# Designing an antibody against an acidic strand of GreA

The target is the transcription elongation factor GreA from Gammaproteobacteria, and the binder is an antibody Fv with one heavy and one light chain. The site poses a problem of charge. A run of glutamates crosses it, with further acids nearby, while a few hydrophobic side chains offer grease between them. A good binder has to answer the negative charge without neglecting those hydrophobic spots.

Target sequence: MIIGQSRYENWITARWRDCLIQASEAIKQEQRDQLATRIAMATVVETDEIMESRVQFGSRVTVFGIEEEEEQSFQIVSRDESVSGHGLLDQGSPLAQALFGAREGDVVRVLLANGSNSDYEVTHIRKPY

Starting design, heavy and light chains: VH: QVQLQQSGPELVRPGASVKMSCKASGYTFTNHRIHWVKQRPGQALEWIGMINSLNGKPTLNQKFRGKATLNVDKSSNTAYMQLSSLTSEDSAVYYCARFPENVHYWGQGTTLTVSS VL: DIQMTQSPASLSASVGETVTITCRASENKETKLTWYQQKQGKSPQLLVYNINNLAEGVPSRFSGSGSGTQFSLKINSLQPEDFGGYFCQHRYLLTRTFGGGTKLEVK

Folding the sequences together gives this model.
């Protein structure tokens, strides 16, 4: 197991790809070509490729924090997209890593830095908006 | 202020069913689960189960399967518990509650008396 | 299924004394143990969460400890308001189990 490397390191959502293309219209040609190369090297996930049977990159997920006793919802996205708005979870985060492959009703465990566990039940898996 | 307001006392005959309510306020109802707890006079607390306020899915203590049915009405921020086939063993105070890690909220309790 | 054995079932003590109440879990399941106080006719009140953390407003004379299957609530220098019922609660994933309770009475 390679520590620090995520399952979906070079993946982006179709929404983020479109956002980057739109943003490229405001930058100079040199930078535009560099951005186009980065987009071309990424694995783009289209909405219709996202299934609701298991958590994957791009899934919109609701979890129940068993310790917090609180429901929370997010879409699992790339690190760069995750900092662009609310309700977005970095695919590289410990929670996202624990969620990949889970089905509705599964309980996943995240090991915290202090050695204790934080447990989550997957309550909903949906396609992105 | 988080509040859980429970329905009033019930006096019922053996064999009947009863439905009690727990109206929540002061928080986003669908973000938190509601627990139900039984306490017979002078006895320990028993966890009955909890219900997911968002999708209505219950998690029940096996002891109460077939006895208790949990529901929610999101439009009124209200959780319900129905108890069936009542016996004198069901006479108790029933609480609804929320159990966040460091702060717990309890309803005031609903007293159920099953009397022949 | 985890069973919680709480002891003693009742305890008599005087103001100023120190008492200890214990809960034992039937299995070690990385217990998230909670302690409650319950006055007669009232809803339970949170004292200690996650083994040893005092809830907001709880006096420092209360303390929780334990690991594995053995857990304790200690009350130093009892005050008149400390008499009443005490319960532990075990949480494992989605399920919860209460201990049998301890009635703390004035001697």
């Amino acid at each position: 197991m390679i520590i620090g490397q995520s399952r979906y390191e070079n993946w982006i959502t179709a929404r983020w790809r479109d956002c980057l293309i739109q943003a490229s219209e405001a930058i100079k040609q040199e930078q535009r070509d560099q951005l186009a190369t980065r987009i071309a090297m990424a694995t783009v996930v289209e909405t219709d490729e996202i299934m609701e049977s298991r958590v994957q990159f791009g899934s919109r997920v609701t979890v129940f924090g068993i310790e917090e006793e609180e429901e929370q919802s997010f879409q699992i996205v790339s690190r760069d997209e995750s900092v662009s708005g609310h309700g977005l979870l970095d695919q590289g985060s410990p929670l996202a890593q624990a969620l990949f492959g889970a089905r509705e009703g599964d309980v996943v465990r995240v090991l915290l830095a202090n050695g204790s566990n934080s447990d989550y039940e997957v309550t909903h898996i949906r396609k992105p908006y | 202020q988080v509040q859980l307001q429970q329905s009033g006392p019930e006096l019922v005959r053996p064999g009947a069913s009863v439905k009690m309510s727990c109206k929540a306020s002061g928080y986003t109802f669908t973000n938190h689960r509601i627990h139900w707890v039984k306490q017979r006079p002078g006895q320990a607390l028993e966890w009955i189960g909890m219900i997911n306020s968002l999708n209505g899915k219950p998690t029940l203590n096996q002891k109460f399967r077939g006895k208790a049915t949990l529901n929610v009405d999101k439009s009124s921020n209200t959780a319900y518990m129905q108890l069936s086939s009542l016996t004198s063993e069901d006479s108790a105070v029933y609480y609804c509650a929320r159990f966040p890690e460091n702060v717990h909220y309890w309803g005031q309790g609903t007293t159920l008396t099953v009397s022949s | 299924d985890i069973q919680m054995t709480q002891s003693p079932a009742s305890l008599s003590a005087s103001v100023g004394e120190t008492v200890t109440i214990t809960c034992r879990a039937s299995e070690n399941k990385e217990t998230k143990l909670t302690w409650y106080q319950q006055k007669q006719g009232k809803s339970p009140q949170l004292l200690v969460y996650n083994i040893n953390n005092l809830a907001e407003g709880v006096p420092s004379r209360f303390s929780g400890s334990g690991s594995g299957t053995q857990f304790s609530l200690k009350i130093n220098s009892l005050q008149p308001e400390d008499f009443g019922g005490y319960f532990c609660q075990h949480r494992y994933l989605l399920t919860r189990t209460f201990g049998g309770g301890t009635k703390l009475e004035v001697k």

Residues are numbered sequentially along each chain, not by an antibody scheme. Structures and binding changes alike come from computation, and no experiment has confirmed them.

The acids are target Glu67 to Glu71, Asp119 and Glu121; the grease is target Phe64, Ile66 and Val107. In the starting model, heavy Arg33 forms salt bridges with target Glu71 and Glu121 and lies against Phe64. Heavy His32 and His35 hydrogen-bond at Glu69. On the light chain, Leu94 covers Phe64 and Ile66, while Arg91 and Arg96 pair with Glu67 and Glu69. This design is the first running best.

## 1. Heavy arginine 33 to asparagine, heavy asparagine 52 to alanine, light arginine 91 to lysine

This variant is predicted to weaken binding greatly, so the running best stays. The model gives no reliable placement for the new side chains, and only the old contacts can guide an explanation. Heavy Arg33 (CDR-H1) had its two salt bridges, heavy Asn52 (CDR-H2) a hydrogen bond to target Glu71, and light Arg91 (CDR-L3) a salt bridge with Glu67. Asparagine carries no charge to answer the acids, which probably hurts, but three mutations came together and their shares can't be separated.

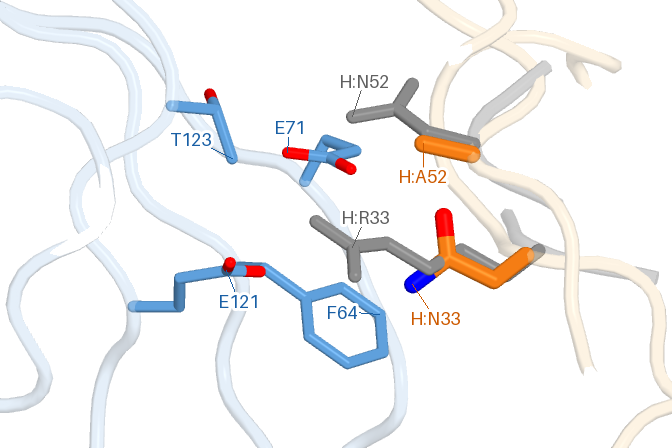
Heavy arginine 33 to asparagine and asparagine 52 to alanine near target Phe64, Glu71, Glu121 and Thr123, laid onto the earlier pose, with old side chains gray, new ones orange and target residues blue. Each close-up shows one of several predicted models, with close polar atoms joined by dashes; a bond that most other predictions lack is treated as absent in the text.

## 2. Heavy asparagine 52 to tyrosine, heavy valine 103 to arginine, light glutamate 30 to aspartate

Binding is predicted to weaken, and none of the three mutations is kept. Heavy Asn52 had been hydrogen-bonded to target Glu71. Heavy Val103 (CDR-H3) had no lasting contact with the target, and light Glu30 (CDR-L1) paired with target Arg109 and hydrogen-bonded to Asn117. The new side chains aren't placed reliably. Tyrosine is much bulkier than asparagine and may fit poorly at heavy 52, though the variant doesn't isolate that effect.

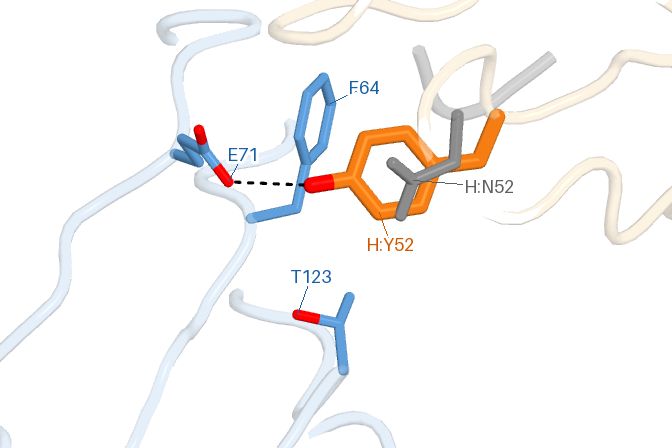
Heavy asparagine 52 to tyrosine, beside target Phe64, Glu71 and Thr123.

## 3. Heavy proline 100 to glycine

This single mutation is predicted to strengthen binding, and the design carrying it becomes the running best. Position 100 lies in CDR-H3, at the margin of target Glu67, Glu68 and Glu69, and its light contact there is the same before and after. Elsewhere, heavy Asn52 even loses its hydrogen bond to Glu71. The contacts therefore don't explain the gain. Glycine allows a backbone more freedom than proline does, so an easier loop shape is a possible reason.

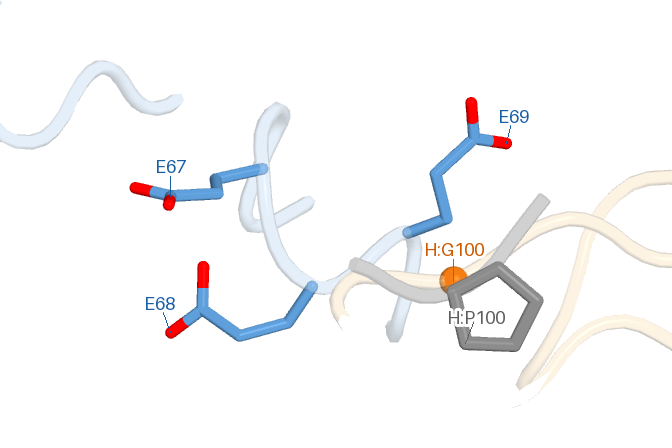
Heavy proline 100 to glycine, facing target Glu67, Glu68 and Glu69.

## 4. Heavy asparagine 55 to aspartate, heavy glycine 100 to proline, light glutamate 30 to aspartate

Taken together, these mutations are predicted to leave binding about where it was, and the running best keeps its glycine. Heavy Asp55 (CDR-H2) gains a hydrogen bond to target His124 and rests against it, where Asn55 had only grazed Thr123 and His124. Heavy Leu54 gives up its own contact with His124, however, and the shorter light Asp30 loses the salt bridge with Arg109. Light Arg91 picks up a salt bridge with Glu67. Gains and losses plausibly offset one another, and the return to proline can't be judged alone.

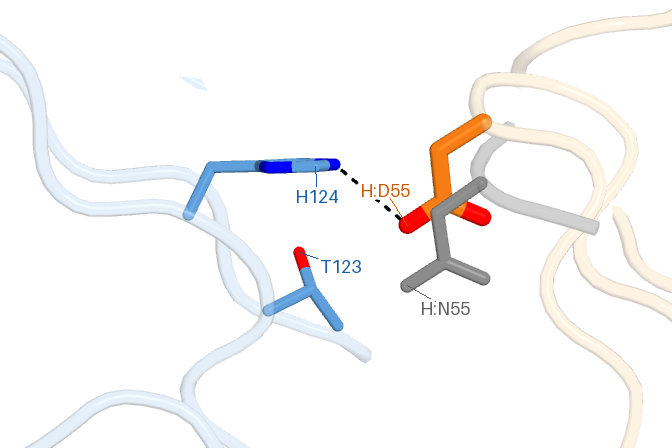
Heavy asparagine 55 to aspartate, next to target Thr123 and His124.

## 5. Light leucine 94 to threonine

Here binding is predicted to weaken, and leucine stays in the running best. Light Leu94, in CDR-L3, sits firmly against target Phe64, Ile66 and the flank of Glu121. Threonine only grazes the same three residues. It is smaller and more polar than leucine, so it likely gives up hydrophobic contact where the target offers it. With only one mutation, the loss belongs to this position.

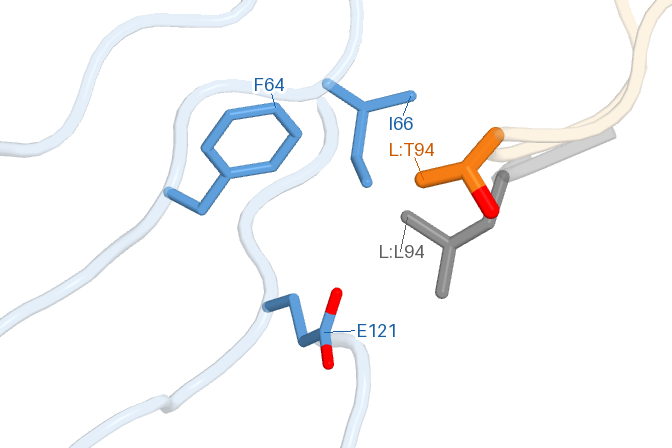
Light leucine 94 to threonine, against target Phe64, Ile66 and Glu121.

## 6. Heavy asparagine 31 to lysine, heavy glutamate 101 to arginine, light glutamate 30 to aspartate

This variant is predicted to strengthen binding, and all three mutations enter the running best. Heavy Glu101 (CDR-H3) had placed a negative charge close to target Glu67; Arg101 instead forms a salt bridge with Glu68 and keeps the backbone-to-backbone hydrogen bond with Glu67. Heavy Lys31 (CDR-H1) adds a salt bridge with Glu70 and also keeps its backbone hydrogen bond, to Glu71. Light Asp30 loses the pairing with Arg109. Replacing repulsion with attraction is the likeliest source of the gain, although no variant isolates it.

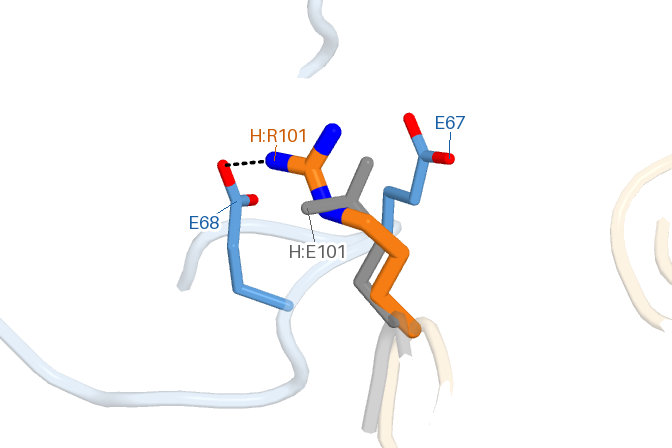
Heavy glutamate 101 to arginine, opposite target Glu67 and Glu68.

## 7. Light lysine 32 to tyrosine

Binding is predicted to stay essentially level, and lysine remains in the running best. Light Lys32 (CDR-L1) has no lasting contact with the target in this model. Tyr32 does settle against target Glu67, and the neighboring light Arg91 gains contact with Ile66, including a hydrogen bond to its backbone. These extra contacts bring no predicted benefit, and the model doesn't show why.

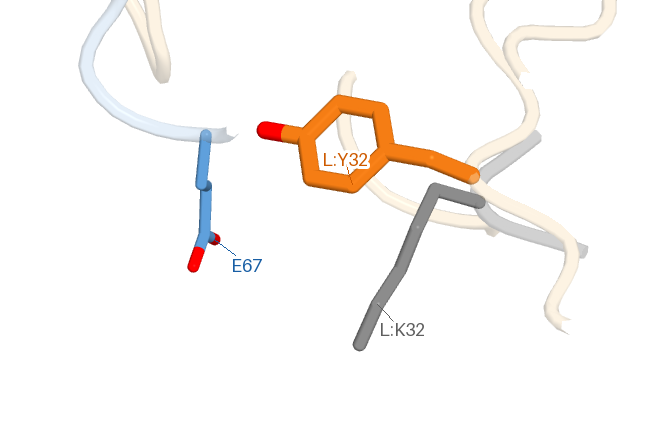
Light lysine 32 to tyrosine, by target Glu67.

## 8. Light leucine 94 to lysine

This mutation is predicted to weaken binding greatly, and the running best is unchanged. Light Lys94 does form a salt bridge with target Glu121, but it abandons the contact that Leu94 makes with Phe64 and Ile66. The likely lesson is that a new charge pair doesn't repay the lost hydrophobic contact at this spot, even on so acidic a surface.

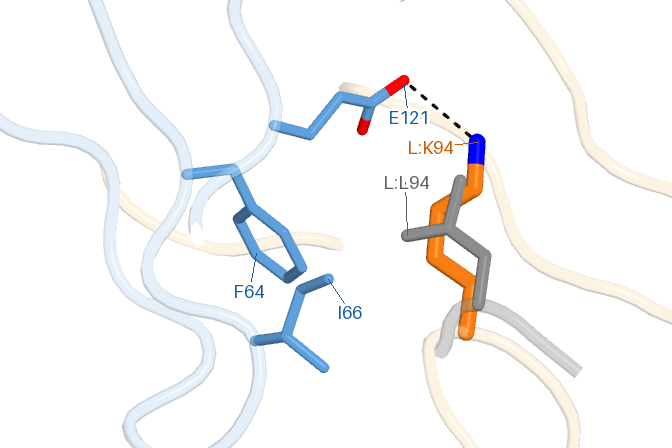
Light leucine 94 to lysine, among target Phe64, Ile66 and Glu121.

## 9. Heavy threonine 30 to lysine, heavy leucine 54 to histidine, heavy arginine 101 to tyrosine

The combination is predicted to weaken binding, so it is set aside. Heavy Lys30 (CDR-H1) remains at the edge of target Glu71, as Thr30 was. Heavy His54 (CDR-H2) keeps contact with His124 and adds a hydrogen bond to Glu71, yet heavy Arg33 loses its salt bridge with that same glutamate. Heavy Tyr101 still touches Glu67 but has no charge to pair with Glu68. The lost salt bridges probably outweigh the gains, with blame shared among three mutations.

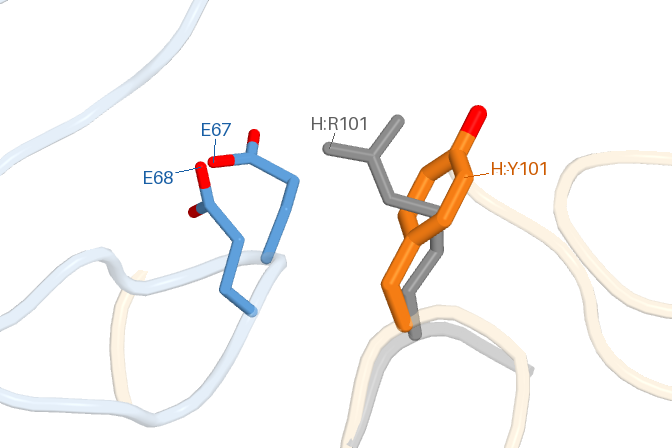
Heavy arginine 101 to tyrosine, at target Glu67 and Glu68.

## 10. Heavy histidine 32 to asparagine, heavy arginine 33 to glutamate, heavy phenylalanine 99 to valine

Binding is predicted to weaken greatly, and nothing is carried forward. The new side chains have no dependable placement. Before the change, heavy His32 hydrogen-bonded to the backbone of target Glu69 and lay against Glu70. Heavy Arg33 bridged Glu71 and Glu121, touched Phe64 and hydrogen-bonded to Thr123, while heavy Phe99 (CDR-H3) skimmed Glu68 and Glu69. Putting glutamate at 33 sets negative charge against negative charge, a probable cause of trouble, but the other two mutations may contribute.

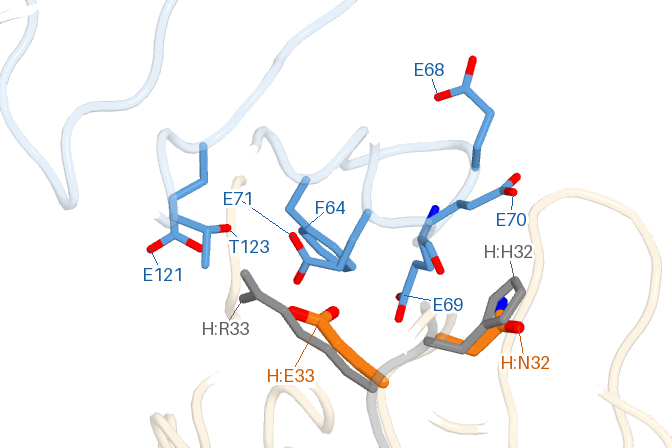
Heavy histidine 32 to asparagine and arginine 33 to glutamate, laid onto the earlier pose near target Phe64, Glu68, Glu69, Glu70, Glu71, Glu121 and Thr123.

## 11. Heavy asparagine 52 to alanine

On its own, this mutation is predicted to strengthen binding, and it joins the running best. Heavy Asn52 gives up its hydrogen bond to target Glu71, and Ala52 merely brushes Glu71 and Thr123. Around it, heavy Leu54 gains contact with Thr62 and Thr123, and heavy Asn55 hydrogen-bonds to the backbone of Thr123. The smaller side chain may let CDR-H2 sit better, so that its neighbors gain more than position 52 loses.

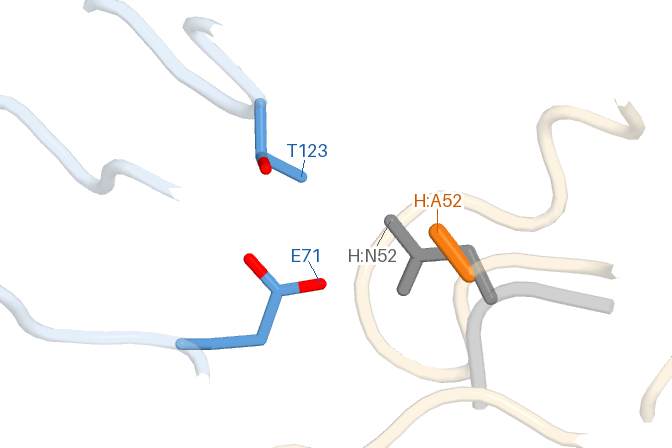
Heavy asparagine 52 to alanine, close to target Glu71 and Thr123.

## 12. Heavy lysine 31 to arginine

Lysine and arginine are predicted to bind about equally well here, and the running best keeps lysine. Both hold the same backbone-to-backbone hydrogen bond with target Glu71. Light Asn50 (CDR-L2) gains a hydrogen bond to Glu67 without a predicted benefit. Since both side chains are positively charged, the near tie is unsurprising.

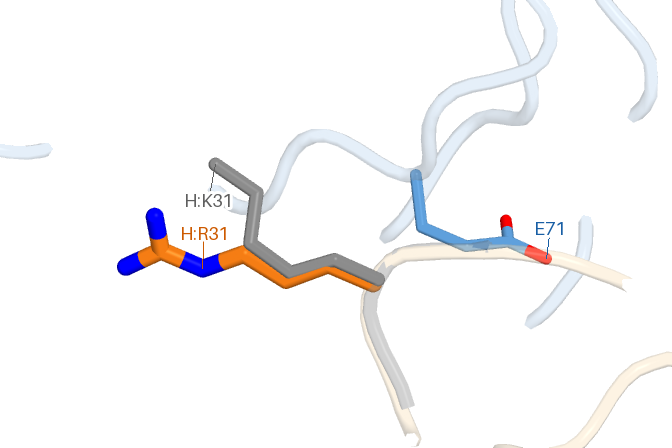
Heavy lysine 31 to arginine, alongside target Glu71.

## 13. Heavy lysine 31 to tyrosine, heavy histidine 32 to lysine, light leucine 93 to phenylalanine

This variant is predicted to weaken binding, and the running best stands. Heavy Tyr31 preserves the backbone hydrogen bond to target Glu71 but brings no positive charge. Heavy Lys32 gains a salt bridge with Glu70 while losing the hydrogen bond that His32 makes to the backbone of Glu69. Light Phe93 (CDR-L3) adds contact with Val107 to the existing one with Asp119, just as light Leu94 loses its own hold on Val107. The loss of the histidine's hydrogen bond may matter, but the three effects are tangled.

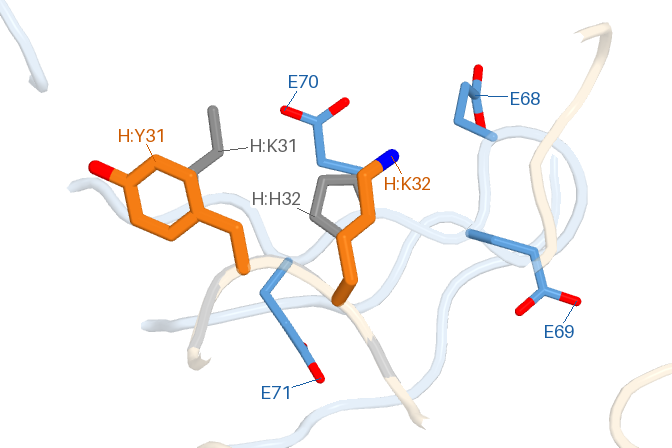
Heavy lysine 31 to tyrosine and histidine 32 to lysine, near target Glu68, Glu69, Glu70 and Glu71.

## 14. Heavy arginine 33 to leucine

Binding is predicted to weaken greatly, and arginine is retained. Leucine has no reliable placement in the model. Heavy Arg33 had held salt bridges with target Glu71 and Glu121, a hydrogen bond to Thr123 and contact with Phe64. Leucine could in principle still touch Phe64, but it can't pair with the acids, which probably accounts for the size of the loss. This time no other mutation shares the blame.

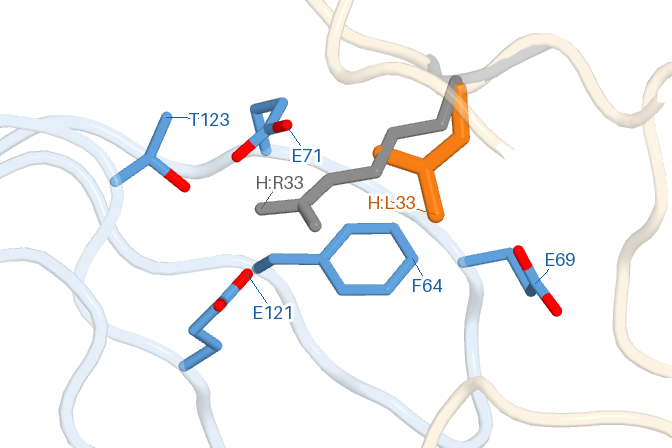
Heavy arginine 33 to leucine, laid onto the earlier pose near target Phe64, Glu69, Glu71, Glu121 and Thr123.

## The final design

The overall best is the design reached with heavy asparagine 52 to alanine. It also carries heavy Lys31, Gly100 and Arg101 and light Asp30, and it is predicted to bind far more strongly than the start.

Final design, heavy and light chains: VH: QVQLQQSGPELVRPGASVKMSCKASGYTFTKHRIHWVKQRPGQALEWIGMIASLNGKPTLNQKFRGKATLNVDKSSNTAYMQLSSLTSEDSAVYYCARFGRNVHYWGQGTTLTVSS VL: DIQMTQSPASLSASVGETVTITCRASENKDTKLTWYQQKQGKSPQLLVYNINNLAEGVPSRFSGSGSGTQFSLKINSLQPEDFGGYFCQHRYLLTRTFGGGTKLEVK

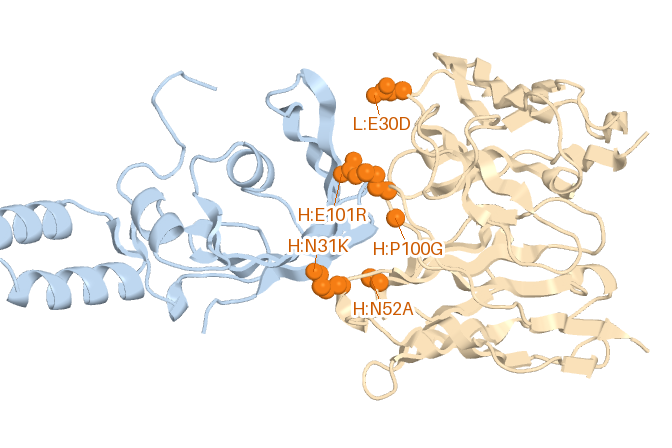
The whole final complex, with the target in pale blue, the binder in pale orange and the side chains that differ from the start as orange spheres.

## What this target wants from a binder

The predictions favor positive charge placed precisely, with hydrophobic contact beside it. Heavy 33 is the clearest case: arginine answers target Glu71 and Glu121, and leucine alone is costly. Asparagine and glutamate also fare badly there, though only in company.

Light 94 needs a hydrophobic side chain of leucine's size against Phe64 and Ile66. Both threonine and lysine lose there, and lysine does so despite its salt bridge.

At heavy 101, a positive side chain suits Glu67 and Glu68 better than a negative one, as far as combined mutations can show. Heavy 31 accepts lysine or arginine equally. Heavy His32 looks worth keeping for its hydrogen bond to the backbone of Glu69, but its replacements were never tried alone.

In CDR-H2, small alanine at 52 is favored over asparagine, while tyrosine appears only in a weaker combination. Leu54 and Asn55 then reach Thr123. Glycine at heavy 100 is favored over proline when tested alone, although a mixed variant restoring proline comes out level.

Light 32 tolerates lysine or tyrosine, and light 30 seems to tolerate aspartate. Above all, avoid adding acids opposite the glutamates, and avoid trading away hydrophobic contact for one more charge pair.